# Substitutions in a minibinder against bacterial thioredoxin reductase

The target was a bacterial thioredoxin reductase.

Target sequence: MNDKNRQEENLIIIGGGPGGLSASIYAARNGVAPLVLNGPEPGGQITTTSELENYPGFPEPIGGFELTQQMTEQAENFGVRLKYESAEEVDFSGDKFTVKTEGGEYIADSIIIATGAEPRTLGLEKEDSMRGNGVSYCATCDAAFFRNKEVAIVGGGDTALWEATFLAKFAAKVYIIHRRDKFRGAKILGDRVKDKENIEILWDTEVENIKGEKKFEGIRIFNNKTDEERDLDVKGLFIAIGHKPRTECLKGQIELDDHGYILTDKKQHTNISGVFACGDVQDPDYRQVVIAAGSGAKAAIEASEYIEEKENSFPAKEVKMKNHAAGDEAKDSSDTAKKEEGGLSLSLSLD

Starting binder sequence: GPLKEELEEVKEKIINTDDPKKRARYAMGHFHVYRKYFEETGDSDNFDELVEFFKEVKEKSDFSGYQKLMHDIALDSLIEFVDERLQ

Predicted complex (target, then binder):
Amino acid sequence: MNDKNRQEENLIIIGGGPGGLSASIYAARNGVAPLVLNGPEPGGQITTTSELENYPGFPEPIGGFELTQQMTEQAENFGVRLKYESAEEVDFSGDKFTVKTEGGEYIADSIIIATGAEPRTLGLEKEDSMRGNGVSYCATCDAAFFRNKEVAIVGGGDTALWEATFLAKFAAKVYIIHRRDKFRGAKILGDRVKDKENIEILWDTEVENIKGEKKFEGIRIFNNKTDEERDLDVKGLFIAIGHKPRTECLKGQIELDDHGYILTDKKQHTNISGVFACGDVQDPDYRQVVIAAGSGAKAAIEASEYIEEKENSFPAKEVKMKNHAAGDEAKDSSDTAKKEEGGLSLSLSLD
Amino acid sequence: GPLKEELEEVKEKIINTDDPKKRARYAMGHFHVYRKYFEETGDSDNFDELVEFFKEVKEKSDFSGYQKLMHDIALDSLIEFVDERLQ
């Protein structure tokens, strides 16, 4: 029975990265103090970046964790509540939206989805354990750590080629590792990497494994045409083979593109009235912190207006309509007082 | 008060879960709630013991590399925050 764990919210933000945090700040300032469900990676993936050089406003680089800590404090100062829970299941078919976590069930008038995207991995042993310690999925975040060192980057699309050129500005040498004999990326980007003296292209080549026990000590590669193997004693491995949006629990609930990204319009609306999305989960092209924060602000402004319109419509009849601006809040509003008690926070134990 | 109760509840979740992903997430929550608690009360009586507890959580949990890195970053940030205010 979910009655004791059921909580009513005006707005739930699913995801606690920069997009979700920015949305929470803007919504709270508009008088709609949301609940943020942090998800599996509180603060988002940027928290592992020690120096973030491309977020405007910080002439001296700020750490990714520090940035998200400051955004969290800013959100809480405006009354945002955060919970360290992950959305496991959603139901967007009714007039109000259901989100189920390991902590219980939530019902909301509106949803902002900010669940981000994961980098695709090579699936290598030690790849995950070396993340942040020699293995990176973001050259623009991490290139400075490899100044005057040798690095490898895996991939052959536009992103990989652009990042290789970016890395070449910092690294002593960049090996591009590509599993085919030609790039998929734009010709101009391919020509640019071929013109760089400190970029070496390893065609028909794949990474077999990562070397080192506690520290990243290089990679072992093989040529998939000749089966020749050798070691590269690079200090870093960049993996630029794409991203996977975190939309698994949303399948069948909202419209996704062919790659699993949420389809949104310029105002961050999904195909479900009252459900919005922001950040990397709906951004197949850029996936940058400042853009995530900007789209978060837009989503919050739109969600706040949606909620206000729903409250101003005909009270009884319109509340029974699904996802439209009008809705019936009588039954759920009778339980609104329980939200201040935090669901089933029944801890009678005092210290 | 309510923050102290929350700290105890989260600590119980950390101890009682078998899932390293949940344990890592709950630890991040505890760091955040402790920061708020210390900021409100100035109470650091058990902070050294808490730091050792979280070092043990990292050592004995099957955390991924990402989770270990995040745990270290967050714990170091909390230590620095507390030390600065105690100077």

All structures and binding effects described here were computed, and none came from measurement.

## Helix 4, helix 1 and the binder's loops

The first mutant combined N46Y in a loop with L69Q and H71F in helix 4. Binder L69 had rested against target T48 and G132, whereas N46 and H71 had no consistent contact. This variant showed far poorer predicted binding. It could not be placed reliably on the target, so no contacts were available to explain the loss or assign it to one substitution. The starting sequence remained the working design.

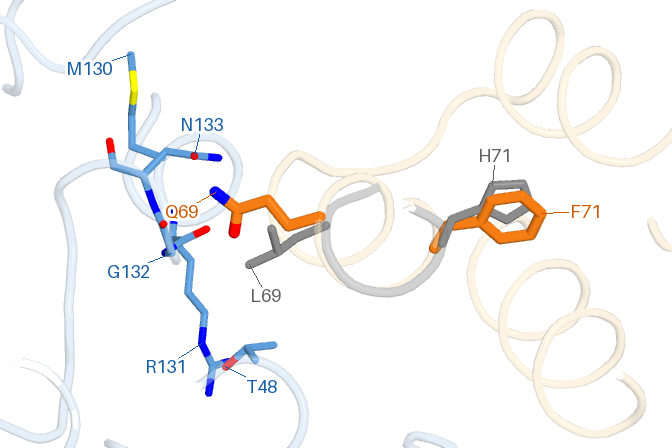
L69Q and H71F, laid onto the earlier design's pose near target T48, R131 and G132, with old side chains in gray, new ones in orange and target residues in blue. Dashes in these pictures mark polar contacts in a single prediction; the text follows the consensus of the predictions, so the two can differ.

The next mutant carried E8K, V10L and K11L, all at helix 1 positions that had made no lasting contact with the target. Modeling suggested that the binder gained affinity, and all three were carried into the working design. The new side chains made no lasting contact either, but the binder shifted: its F53 now lay against target S347 and L348, and the backbone of its Y66 formed a hydrogen bond to target D128. Leucine favors helices and may have steadied helix 1, although the contacts offered no direct explanation.

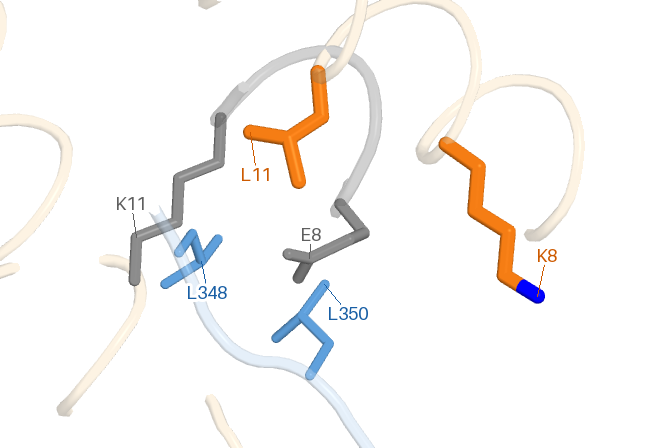
K11L and E8K, shown with target L348 and L350.

D18S altered a binder loop residue that had not engaged the target. On this prediction, the substitution would make binding essentially no different, and it was not kept. Serine also found no partner, and binder F53 lost its contact with target S347. Neither that contact nor the charge at position 18 appeared to matter much.

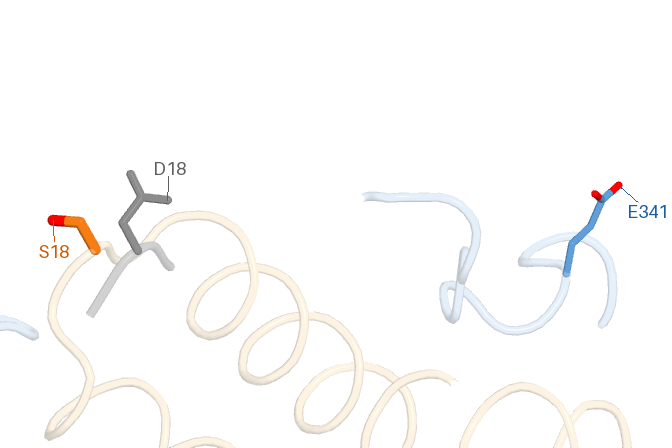
D18S, shown with target E341.

## The binder surface around G29

Another mutant combined I15L in helix 1, D19Y in the following loop and G29I in helix 2. I15 and D19 had lacked regular target contacts, and G29 had only grazed target Y84. Predicted binding worsened greatly, and the mutant was dropped. No dependable binding arrangement emerged. A branched side chain in place of glycine may have crowded the space beside Y84, but the other substitutions could also have been responsible.

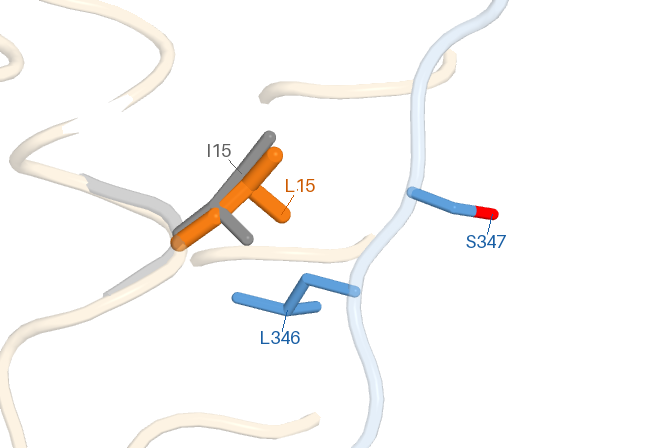
I15L, laid onto the earlier design's pose beside target L346 and S347.

I14V, G29L and M70K were then tested together. Binder I14 had made no consistent contact, G29 lay at the edge of target Y84, and M70 in helix 4 leaned on target T48. The variant showed much poorer computed binding and was discarded. Its position on the target was again uncertain. Both mutants that enlarged G29 had fared badly, consistent with limited room there, although a lysine charge at the packed position 70 was also a plausible cause.

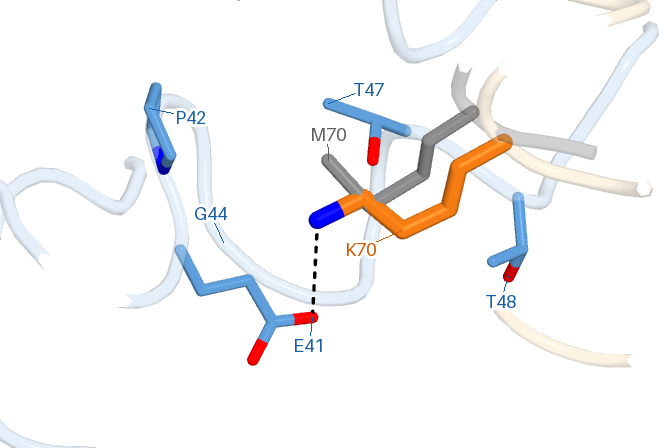
M70K, shown with target E41, P42, T47 and T48.

## Helix 4 opposite target T48

L69E placed an acidic side chain where the binder's leucine had contacted target T48. Modeling suggested that the binder roughly retained its affinity, so the working design kept leucine. Glutamate still lay against T48, while the binder moved and the backbone hydrogen bond from its Y66 to target D128 disappeared. The site evidently tolerated a polar end group, perhaps because the side chain's methylene groups supplied the packing.

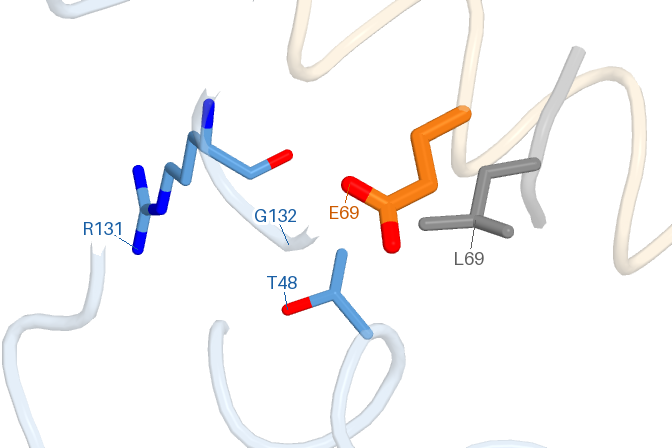
L69E, shown with target T48, R131 and G132.

L69Q, this time alone, replaced the same T48-contacting leucine with a neutral amide. On this prediction, binding would be stronger, and the substitution joined the working design. Glutamine preserved the T48 contact, the binder repositioned, and binder H32 gained a hydrogen bond to the target's own Q69. Since glutamate is similar in shape and gave no benefit, a polar but uncharged group probably suited the site best. The result also made L69Q an unlikely sole cause of the first mutant's predicted loss, although helix 1 had changed in between.

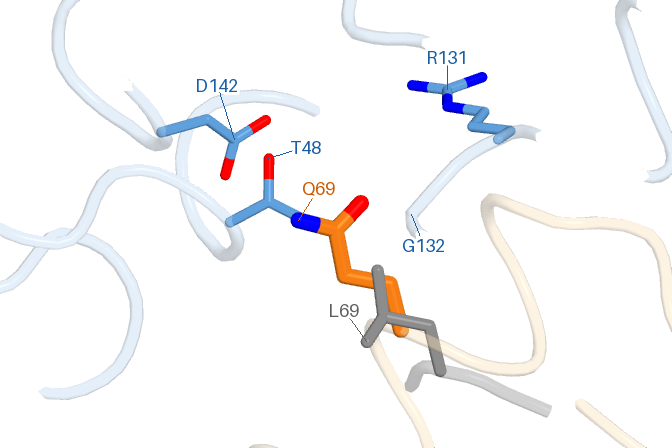
L69Q, shown with target T48, R131, G132 and D142.

## Helices 1 and 2

The following mutant joined E5D and I15L, at helix 1 positions without stable contacts, to H32L in helix 2. Binder H32 had hydrogen-bonded to target Q69 and E76 and packed against T72 and E76. Predicted binding worsened sharply, and the working design was left unchanged. The model found no convincing complex. Leucine cannot make histidine's side-chain hydrogen bonds, which offered a likely reason, but I15L had also appeared in an earlier poorly ranked mutant and could not be excluded.

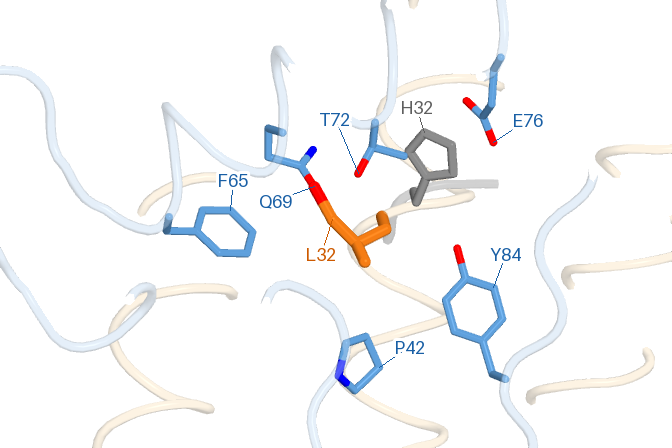
H32L, shown with target Q69, T72, E76 and neighboring residues.

E5D was also tested with D18M and R25K. Binder E5 and D18 had no persistent partners, whereas R25 in helix 2 lay against target Y84 and E85 and formed a salt bridge with E102. This variant showed far poorer predicted binding and was set aside. It had no reliable placement. Lysine keeps the charge but lacks arginine's flat guanidinium group, which may have been needed to pack and pair at once. Alternatively, E5D, shared with the preceding mutant, may have weakened helix 1, as aspartate is a poor helix former.

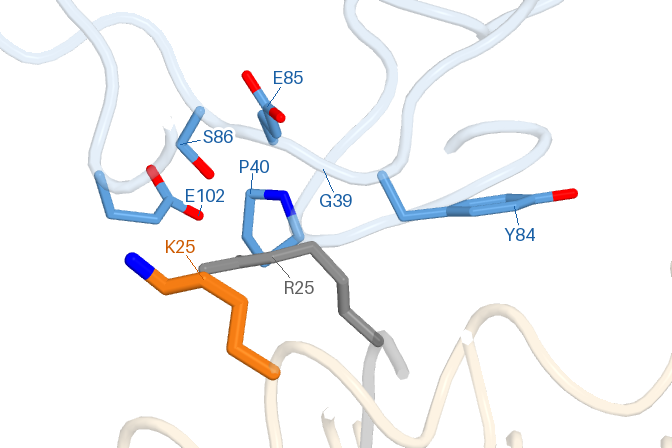
R25K, shown with target Y84, E85, E102 and neighboring residues.

I15Q made a helix 1 residue polar where isoleucine had no regular target contact. Modeling suggested that the binder retained about the same affinity, and the substitution was not adopted. Glutamine reached target S347, but the binder shifted and its H32 lost the hydrogen bond to target Q69. The gain and the loss may have offset each other.

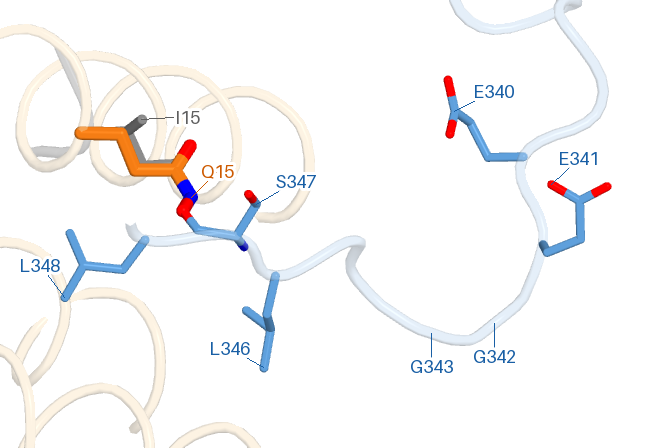
I15Q, shown with target L346, S347, L348 and neighboring residues.

R35T shortened a helix 2 side chain that had rested on target Q69. On this prediction, binding would be weaker, so arginine was retained. Threonine made no steady contact, and the hydrogen bond from binder H32 to target Q69 was lost as well. Arginine's reach probably helped hold the two helices together, and its charge suited a target surface bearing E73 and E76.

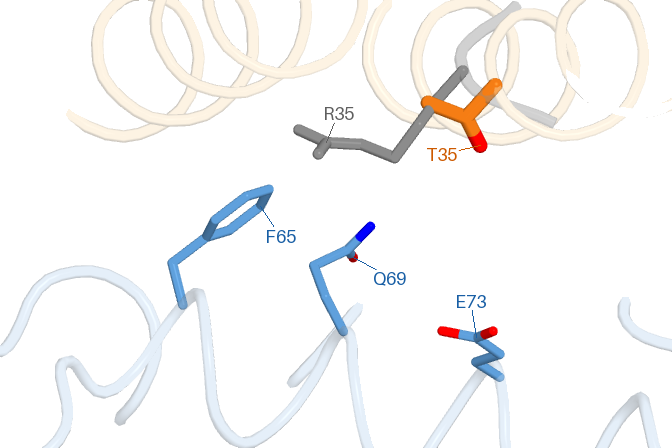
R35T, shown with target F65, Q69 and E73.

## The target's E41 loop and C-terminal segment

The next mutant combined I15M, F54S in helix 3 and Y66N in helix 4. Binder I15 and F54 had no consistent contacts, while Y66 had packed against target E41, T48 and R131 and hydrogen-bonded to the G44 backbone. Predicted binding improved, and all three substitutions entered the working design. With the binder repositioned, M15 lay against target K339, N66 hydrogen-bonded to E41 and through its backbone to D128, and binder M70 gained contact with E41. A small amide plausibly suited these acidic surroundings, but no single substitution could be credited.

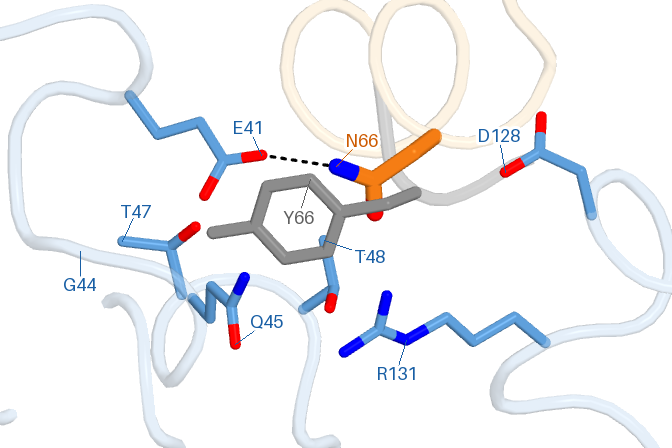
Y66N, shown with target E41, G44, T48, D128 and R131.

H30F, N46Y and the reversion N66Y followed. Binder H30 had only brushed target L348, N46 had hydrogen-bonded to the S349 backbone, and N66 had bonded to E41 and D128. The variant showed essentially unchanged predicted binding and was not carried forward. F30 settled against L348, and Y46 lay along S349, L350 and D351, hydrogen-bonding to the backbone of the last two. Y66 regained its packing on E41, T48 and R131 and kept the D128 backbone bond, but lacked asparagine's bond to E41. Either these effects canceled or the added aromatic contacts contributed little. Tolerance of N46Y here left H71F the main, though unproven, suspect in the first mutant.

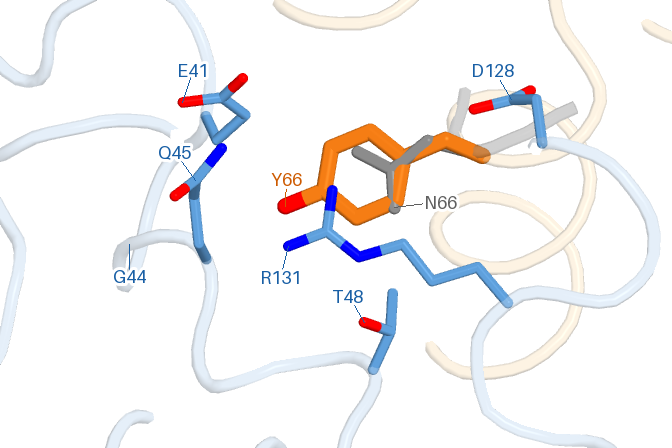
N66Y, shown with target E41, T48, D128 and R131.

L11N replaced a helix 1 leucine that by then rested on target L348. Modeling suggested that the binder retained similar affinity, and leucine was kept. Asparagine still touched L348 and hydrogen-bonded to its backbone and to S347. Elsewhere, binder E49 bonded to the target S349 backbone, L50 met L348, and F53 met S347. These additions brought no clear predicted benefit, possibly because the target's C-terminal segment was flexible.

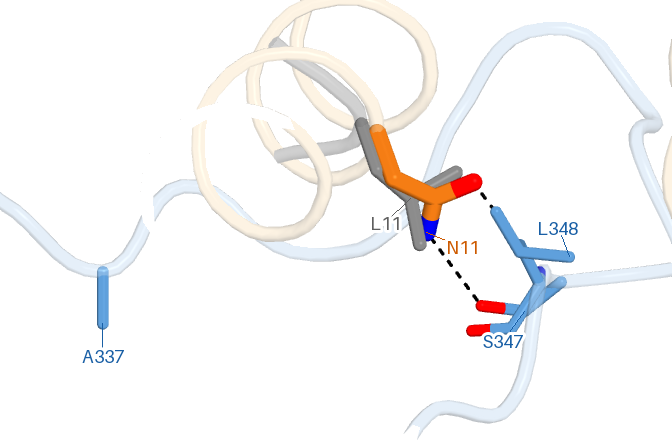
L11N, shown with target A337, S347 and L348.

## The resulting interface

The best design was the one obtained with I15M, F54S and Y66N, which also carried E8K, V10L, K11L and L69Q. Its predicted binding was far better than that of the starting sequence, and its interface was modeled with confidence.

Final binder sequence: GPLKEELKELLEKIMNTDDPKKRARYAMGHFHVYRKYFEETGDSDNFDELVEFSKEVKEKSDFSGNQKQMHDIALDSLIEFVDERLQ

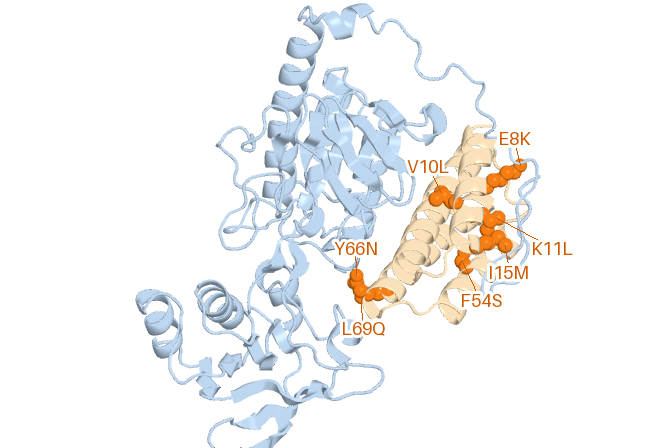
The final complex, with the target in pale blue, the binder in pale orange and side chains that differ from the start as orange spheres.

The predictions favored a helix 2 with basic and hydrogen-bonding side chains facing the target's acidic residues. Binder R25 packed on target Y84 and paired with E102, H32 bonded to Q69 and E76, and R35 and K36 formed salt bridges with E73 and E76, respectively. The value of R35 was tested alone, whereas the evidence for R25 and H32 came from combined substitutions.

In helix 4, the preferred pattern was neutral glutamine at binder position 69 against target T48, methionine at 70 against E41 and T48, and I73, A74 and S77 against F65. Position 66 accommodated asparagine or tyrosine, with its backbone bonded to target D128. Binder L11, F53 and V57 met leucines in the target's C-terminal segment, but further contacts there gave no clear predicted gain.

The predictions argued against shortening R35. Less firmly, because each was tested only in combination, they discouraged bulk at G29, lysine at 25 or 70, leucine at 15 or 32, E5D and H71F.